# Substitutions at the interface between an antibody Fv and a DUF421 domain-containing protein

The target is a DUF421 domain-containing protein from Paenibacillaceae, and the sequence used here may represent only one of its domains. The site engaged by the antibody spans helices, strands and the loops beside them.

Target sequence: MSETIVKLSQNNALMVEQLRQKGLSDEQIVNDAIARTLPVDDSMFEFDYNELSNFVEQELSTLQSALRDGYQIKYNTIRGIRCWILIVFEQDPVLVFDAGKEAVYATLNKTQQQQLQQVLSHGWQLSVLNEETGEIVIKPIG

Starting Fv: VH: QVQLQQSGAELMKPGASVKISCKATGYTYPTNAMEWVKQRPGHGLEWIGEISFSFKLPNYNEKFKGKATFTADTSSNTAYMQLSSLTSEDSAVYYCARPLIRHPYDYYYWGQGTSVTVSS VL: DIKMTQSPSSMYASLGERVTITCKASQDIDNFLSWFQQKPGKSPKTLIYRASTLEDGVPSRFSGSGSGQDYSLTISSLEYEDMGIYYCLQDNRSPFTFGSGTKLEIK

Predicted starting complex, target first:
């Protein structure tokens, strides 16, 4: 299972999830990426979906596998983790940018924690602060 | 659309405390943070820190730990900054600012400022 | 802490002149750089974020450029309404830090 999970860049993962939130099916995402007919992003994120179309020109099977079987993000950043949580769970987490103390705080139920854990890049660790409330923290490993 | 309304000017004595409010209205995108910034007359801008509305977790610039204390009232969408043990060095205009997400970056919208004057 | 070195600290310029203000970060800030304008007696207002992206309603004579550690704000043709103080901000790492400001005055 994990050995077959493909990796997406953070930006491609965010674009895929924003398109899902906009209501596109996974088939529509693939077909419209190939055709370069993805909609103009009218969200606060202002993604340029031509980047996803460029990716598909070289990595179609990777995108198809990611949509079908899930993905892991190759390299997360604090703001990228925030953005993923905001897009997928509609929650704006709390960020700590201090060097050596970097962290993302959120309140996620167990299902949401599992979803985030699946995509979170290897350099980041999710820890549960309070199992009853679902308060969690995500920090760099090291 | 986003508006940040700060409380009015304060004239304070040395050693006192002051509490500044910043109320956000017109917010259409979820953000959790409020930033606080200090500007002494004729000087530059200095980041004091931030607080989240959801977790009410402050993050302070080390220079202001012990000087500034952040709180927030989620129901009124209002953030507060208290400055303690006031000295003449605390005389400044204090701004709140709110980040709006422009992935992967942030855009800041600013309050009108609150002047604090500390006199003997 | 990331130091933002902004220059010049002040300048006089004529109407229609091209003006350039620079900020240098002590380390790579990956385009986490904003430019603000503060007119006399007013709060700061965002002109540019992401180093080069113009905020809605900002005149097209303003532009931002740069990457890594070196960033610039340019006004292609100076107008009277551009008088004020300009600041850069890095928000790549806490503490977030501003440049020291550039006071722009018009002859």
């Amino acid at each position: 299972m994990s050995e077959t999970i493909v990796k997406l860049s953070q930006n491609n993962a965010l674009m895929v999830e924003q398109l899902r939130q906009k209501g596109l099916s996974d088939e529509q995402i693939v077909n419209d990426a190939i055709a370069r007919t993805l909609p103009v992003d009218d969200s606060m994120f202002e993604f340029d979906y031509n980047e996803l179309s460029n990716f598909v020109e070289q990595e179609l099977s990777t995108l198809q596998s990611a949509l079908r079987d899930g993905y892991q993000i190759k390299y997360n950043t604090i703001r990228g983790i925030r953005c993923w949580i905001l897009i997928v769970f509609e929650q704006d987490p709390v960020l700590v940018f201090d060097a050596g103390k970097e962290a993302v705080y959120a309140t996620l139920n167990k299902t949401q924690q599992q979803q985030l854990q699946q995509v979170l890049s290897h350099g980041w660790q999710l820890s549960v602060l309070n199992e009853e409330t679902g308060e969690i923290v995500i920090k760099p490993i090291g | 659309q986003v508006q940040l309304q700060q409380s009015g000017a304060e004239l304070m004595k040395p050693g006192a405390s002051v509490k500044i409010s910043c109320k956000a209205t017109g917010y259409t995108y979820p953000t959790n943070a409020m930033e606080w910034v200090k500007q002494r007359p004729g000087h530059g801008l200095e980041w004091i820190g931030e607080i989240s509305f959801s977790f009410k977790l402050p993050n302070y610039n080390e220079k202001f730990k012990g000087k500034a204390t952040f709180t927030a009232d989620t129901s009124s969408n209002t953030a507060y900054m208290q400055l303690s043990s006031l000295t003449s060095e605390d005389s400044a205009v204090y701004y709140c600012a709110r980040p709006l997400i422009r992935h992967p970056y942030d855009y800041y919208y600013w309050g009108q400022g609150t002047s604090v004057t500390v006199s003997s | 802490d990331i130091k933002m070195t902004q220059s010049p600290s002040s300048m006089y310029a004529s109407l229609g002149e091209r003006v350039t203000i620079t900020c240098k970060a002590s380390q790579d800030i990956d385009n986490f750089l904003s430019w603000f304008q503060q007119k006399p007696g007013k709060s700061p207002k965002t002109l540019i974020y992401r180093a080069s992206t113009l905020e809605d309603g900002v005149p097209s004579r303003f532009s931002g450029s740069g990457s890594g550690q070196d960033y610039s704000l340019t006004i292609s043709s100076l107008e009277y309404e551009d008088m004020g103080i300009y600041y850069c901000l890095q928000d790549n790492r806490s503490p977030f830090t501003f440049g020291s400001g550039t006071k722009l005055e018009i002859k």

All structures and binding effects described here are computed and, however plausible, have not been measured. Numbering runs sequentially along each chain. Antibody residues carry the prefix VH or VL, and unprefixed residues belong to the target.

In the starting model, the two CDR3 loops meet the helix bearing Arg79, Arg82 and Cys83. VH CDR3 also reaches Phe45, while VL CDR3 extends along the stretch from Phe97 to Glu102. VH CDR1 meets Met44 and Asp92, and VH CDR2 lies against the strands. Each design is built on, and compared with, the best design so far, called the template.

## The CDR3 loops and the flank of VH CDR2

The VL p.Asp91Asn variant is predicted to bind the target worse and is dropped. In the template, VL Asp91 forms a salt bridge with Arg79 and also hydrogen-bonds to it through its own backbone. Asparagine has nearly the same shape but no charge, so a weaker attraction to the arginine is a likely cause. The variant cannot be placed reliably on the target, which leaves its contacts unknown.

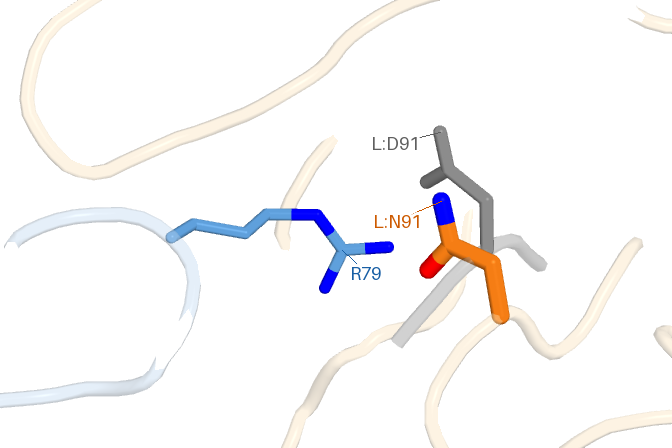
VL p.Asp91Asn beside Arg79, with the old side chain in gray, the new one in orange and the target in blue. Each close-up shows one of several predicted models, with close polar atoms joined by dashes; a bond that most other predictions lack is treated as absent in the text.

Against the template, VH p.Pro104Leu is predicted to be the stronger binder. The proline only grazes Arg79, whereas the leucine rests against Leu14 and Cys83, a nonpolar surface suited to an aliphatic side chain. Neighboring VH His103 gives up those same residues and gains a backbone-to-backbone hydrogen bond with Phe45. The benefit may therefore come from both the leucine's packing and a rearrangement of the loop. This design becomes the template.

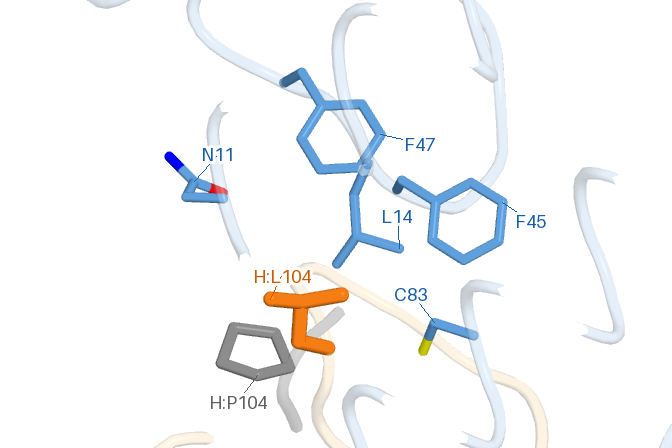
VH p.Pro104Leu with Asn11, Leu14, Phe45, Phe47 and Cys83 of the target.

For VH p.Leu57Met, the computed verdict on binding is favorable. The leucine has no consistent partner on the target, but methionine reaches Tyr105. Its longer, unbranched chain can probably adapt to the aromatic ring, against which a sulfur-containing side chain often packs well. Elsewhere, VL Arg93 settles against Glu102, already its salt-bridge partner. The methionine is carried forward alongside VH Leu104.

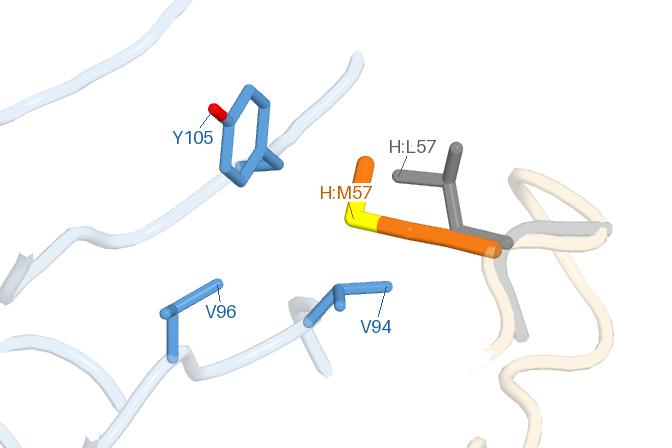
VH p.Leu57Met with Val94, Val96 and Tyr105 of the target.

With VH p.Phe55Ser and VL p.Arg93Leu together, predicted binding weakens sharply. In the template, VH Phe55 lies across Val94, Tyr105, Ala106 and Glu135, and VL Arg93 pairs with Glu102. Serine removes the ring and leucine removes the charge, at separate parts of the site. No dependable pose emerges, and the loss cannot be divided between the substitutions. Neither is retained.

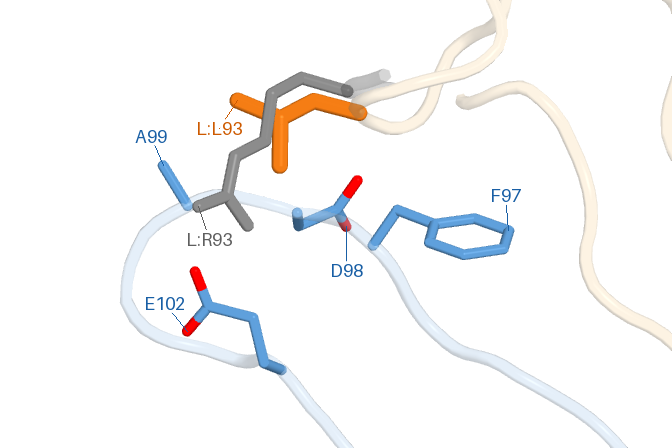
VL p.Arg93Leu with Phe97, Asp98, Ala99 and Glu102 of the target.

The VL p.Arg93Tyr variant is expected to bind far worse and is set aside. Both the salt bridge and the packing with Glu102 disappear, and the tyrosine merely brushes Phe97. Because this substitution stands alone, it suggests that the position needs a long, positively charged side chain, for which neutral bulk is a poor replacement.

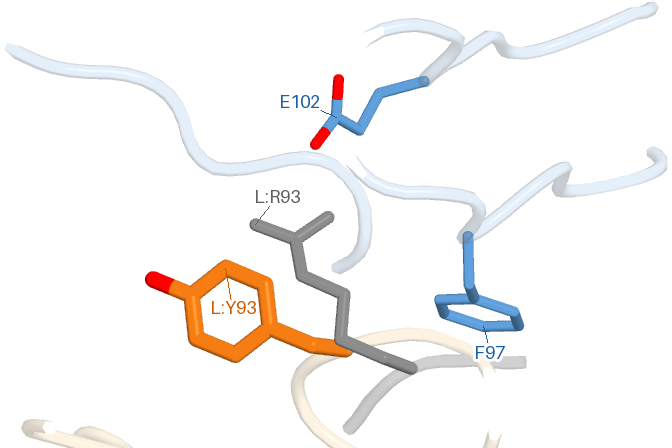
VL p.Arg93Tyr with Phe97 and Glu102 of the target.

Relative to the template, VL p.Ser94Glu is predicted to be a much weaker binder. The serine fits against Phe97 and Asp98. Glutamate still touches Phe97 and adds a hydrogen bond to its backbone, but it loses Asp98, and VL Arg93 no longer packs against Glu102. A larger, negative side chain is probably unwelcome beside this acidic loop, despite the new hydrogen bond. The serine stays.

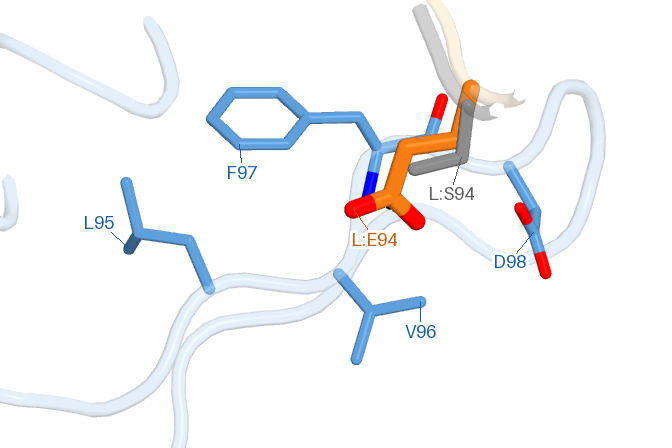
VL p.Ser94Glu with Leu95, Val96, Phe97 and Asp98 of the target.

The modelled effect of VH p.Ile101Leu on binding is unfavorable. Isoleucine sits among Met44, Phe45, Arg82 and Cys83, where a loop meets the helix. Leucine keeps these partners except for Met44, and the packing of VL Arg93 against Glu102 also lapses. Since the isomers are similar in size and hydrophobicity, the position of the branch appears to matter. The template is unchanged.

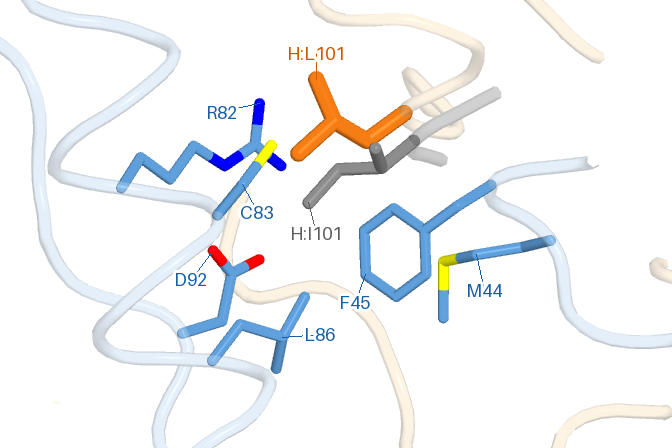
VH p.Ile101Leu with Met44, Phe45, Arg82, Cys83, Leu86 and Asp92 of the target.

## VH CDR2 and the target's strands

With VH p.Ser52Asp, binding is predicted to weaken, and the substitution is not kept. Both serine and aspartate touch Val94, so the contacts alone do not explain the result. One possibility is that the carboxylate loses water against the valine without finding a partner to offset its charge.

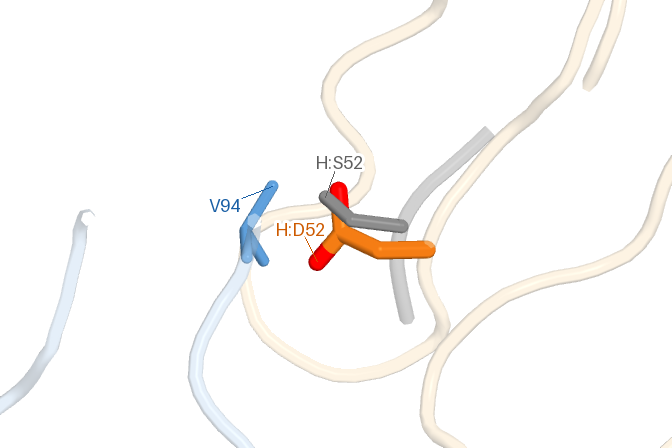
VH p.Ser52Asp beside Val94 of the target.

The VH p.Phe55Lys variant binds far worse in the prediction and is discarded. Lysine keeps Val94 but leaves Tyr105, Ala106 and Glu135, instead lying against Asp92 and hydrogen-bonding to its backbone. VH Asn32 meanwhile loses its own hydrogen bonds and packing with Asp92. The design thus seems to pay twice, uncovering the strand surface and displacing an existing polar contact.

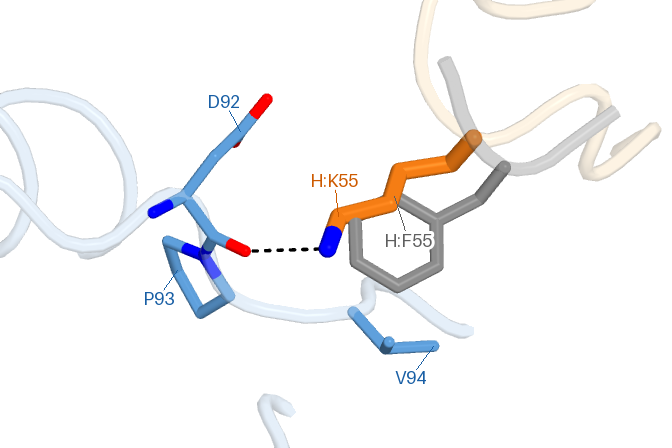
VH p.Phe55Lys with Asp92, Pro93 and Val94 of the target, the old binder being overlaid on the new pose.

Compared with the template, VH p.Phe55Ile is also expected to be a much weaker binder and is not adopted. Of the ring's partners, isoleucine retains only Val94. Packing is also lost between VH Tyr29 and Leu86, VH Ile101 and Met44, and VL Arg93 and Glu102. Hydrophobicity alone appears insufficient, as a side chain branched close to the backbone does not span this patch.

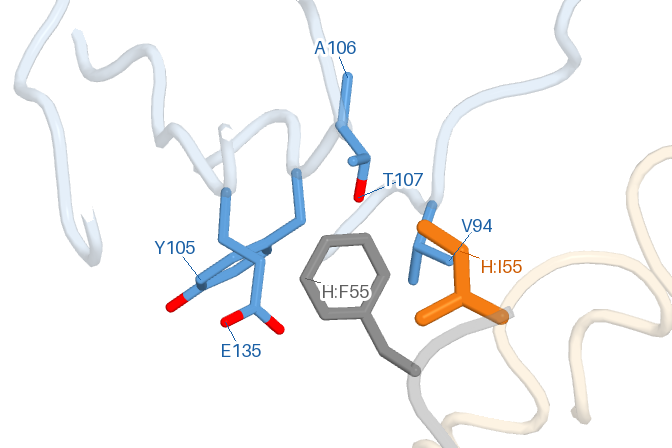
VH p.Phe55Ile with Val94, Tyr105, Ala106, Thr107 and Glu135 of the target.

For VH p.Met57Asp combined with VL p.Phe32Tyr, the computed verdict is unfavorable. The aspartate gives up the methionine's contact with Tyr105 and finds no lasting replacement, while the tyrosine lies against Arg79 as the phenylalanine does. The lost packing is the more visible explanation and agrees with the earlier gain from methionine, but a cost from the added hydroxyl cannot be excluded. Both are left behind.

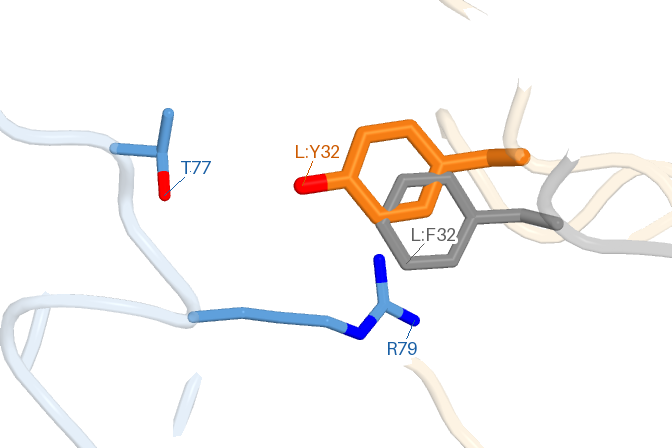
VL p.Phe32Tyr with Thr77 and Arg79 of the target.

With VH p.Phe55Asp, predicted binding falls steeply, and the template stands. The modelling yields no trustworthy arrangement of the complex. On chemical grounds, a short carboxylate can hardly cover Val94, Tyr105 and Ala106 as the ring does, and it may also be repelled by Glu135.

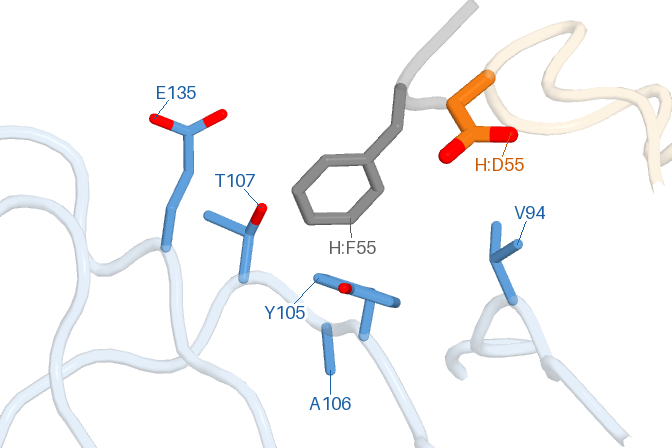
VH p.Phe55Asp with Val94, Tyr105, Ala106, Thr107 and Glu135 of the target.

The VH p.Phe55Leu variant is predicted to bind worse and is dropped, though the loss is smaller than with the other replacements here. Leucine holds Val94 and Tyr105 but misses Ala106 and Glu135. Taken together, the series suggests that this position rewards coverage of the strand surface, which phenylalanine provides broadly and leucine only in part.

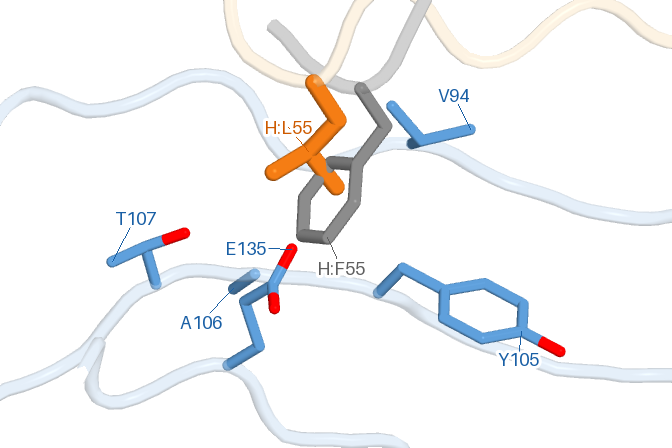
VH p.Phe55Leu with Val94, Tyr105, Ala106, Thr107 and Glu135 of the target.

## VH CDR1 and the CDR3 loops

Against the template, the design carrying VH p.Asn32Arg and VH p.Ile101Leu is predicted to be a far weaker binder. The asparagine's hydrogen bonds with Asp92 vanish, and the arginine lies against Arg82, Leu95 and Phe97, close to the like charge of Arg79. The leucine keeps only Phe45 and Cys83, and VH Asp106 loses its salt bridge with Arg82. A new hydrogen bond from VH Ser54 to the Asp92 backbone and packing of VH Leu104 on Asn11 do not compensate. Since the leucine alone costs less, the arginine probably adds to the loss by crowding a basic surface. Neither is kept.

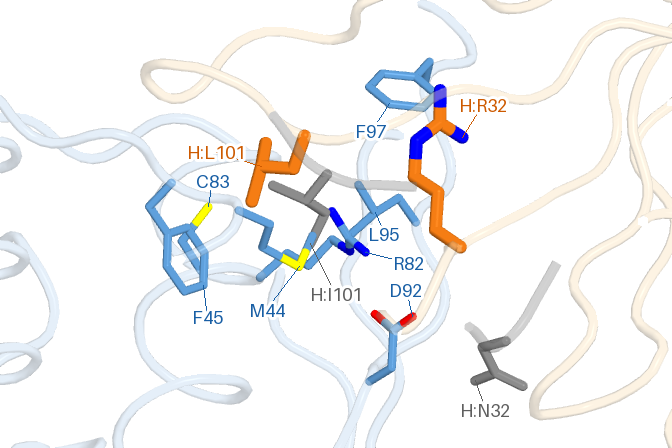
VH p.Ile101Leu and VH p.Asn32Arg with Met44, Phe45, Arg82, Cys83, Asp92, Leu95 and Phe97 of the target.

For VH p.Ile101Leu paired with VL p.Arg93Tyr, the predicted verdict is strongly unfavorable. The pose is too uncertain to assign new contacts. Separately, the leucine loses Met44 and the tyrosine loses Glu102, and each weakens predicted binding, the tyrosine more severely. Combining them offers no rescue, so the template remains.

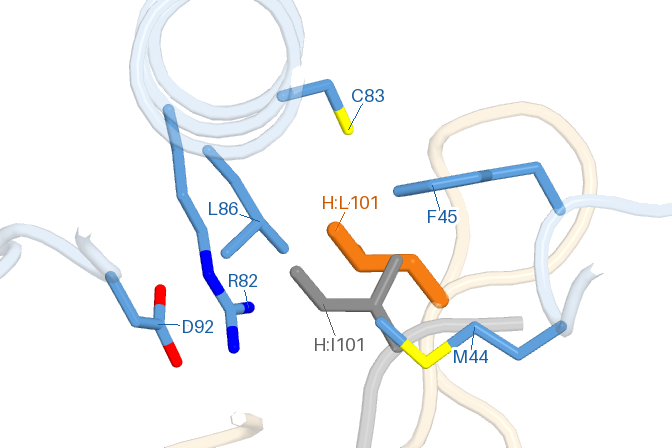
VH p.Ile101Leu with Met44, Phe45, Arg82, Cys83, Leu86 and Asp92 of the target.

With VH p.His103Gly and VL p.Asn92Asp, predicted binding improves, and both are carried forward. The histidine packs against Phe45 and Glu46 and hydrogen-bonds to their backbone, whereas glycine forms a backbone-to-backbone hydrogen bond with Met44. Framework residue VL Tyr49 gains a hydrogen bond to Glu46, while packing is lost between VH Tyr29 and Leu86, VH Ile101 and Cys83, and VH Leu104 and Leu14. At VL position 92, asparagine skims Arg79 and Phe97, and aspartate skims only Phe97. Glycine may let the loop settle differently, and aspartate may help through longer-range attraction to Arg79, but neither is tested alone.

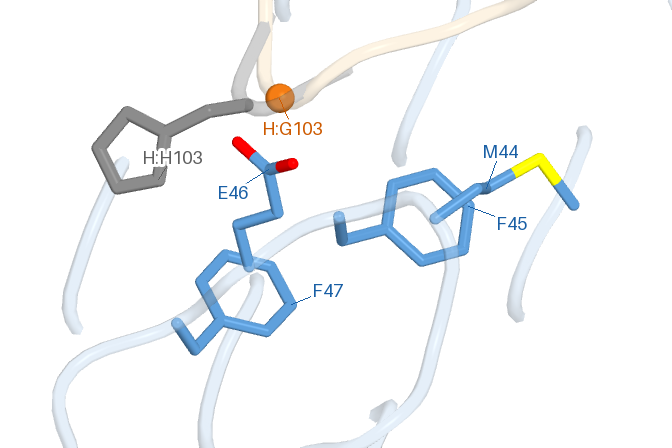
VH p.His103Gly with Met44, Phe45, Glu46 and Phe47 of the target.

## What the target asks of a binder

The best design overall combines VH p.Leu57Met, VH p.His103Gly, VH p.Pro104Leu and VL p.Asn92Asp. It is predicted to bind far better than the starting Fv, and its interface is modelled with confidence.

Final Fv: VH: QVQLQQSGAELMKPGASVKISCKATGYTYPTNAMEWVKQRPGHGLEWIGEISFSFKMPNYNEKFKGKATFTADTSSNTAYMQLSSLTSEDSAVYYCARPLIRGLYDYYYWGQGTSVTVSS VL: DIKMTQSPSSMYASLGERVTITCKASQDIDNFLSWFQQKPGKSPKTLIYRASTLEDGVPSRFSGSGSGQDYSLTISSLEYEDMGIYYCLQDDRSPFTFGSGTKLEIK

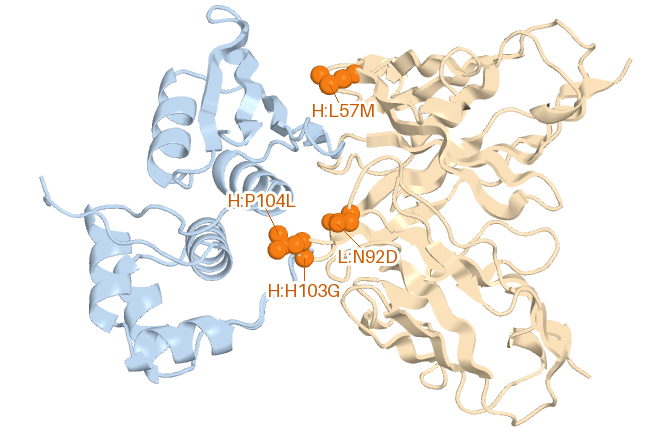
The final complex, with the target in pale blue, the Fv in pale orange and the side chains that differ from the start as orange spheres.

On the strands, the predictions favor a broad aromatic ring at VH Phe55, supported by VH Met57 against Tyr105 and a small, neutral VH Ser52 against Val94. Between the helix and the Met44 loop, they favor the branched shape of VH Ile101 and an aliphatic VH Leu104 against Cys83. VH Gly103 and VL Asp92 are supported only as a pair.

Around this packing, the predictions favor complementary charge: VL Arg93 facing Glu102, and acidic residues near Arg79 and Arg82. VL Asp91 is preferred to asparagine, although the final model shows only its backbone hydrogen bond to Arg79. The salt bridges to both arginines come from VH Asp106, which is not itself varied. Compact polar residues suit the acidic loops, with VH Asn32 at Asp92 and VL Ser94 at Asp98.

The predictions disfavor smaller or charged replacements for VH Phe55, removal of the charge at VL Arg93, leucine in place of VH Ile101, and acidic replacements for VH Ser52 or VL Ser94. Arginine in place of VH Asn32, near the basic helix, is probably also best avoided.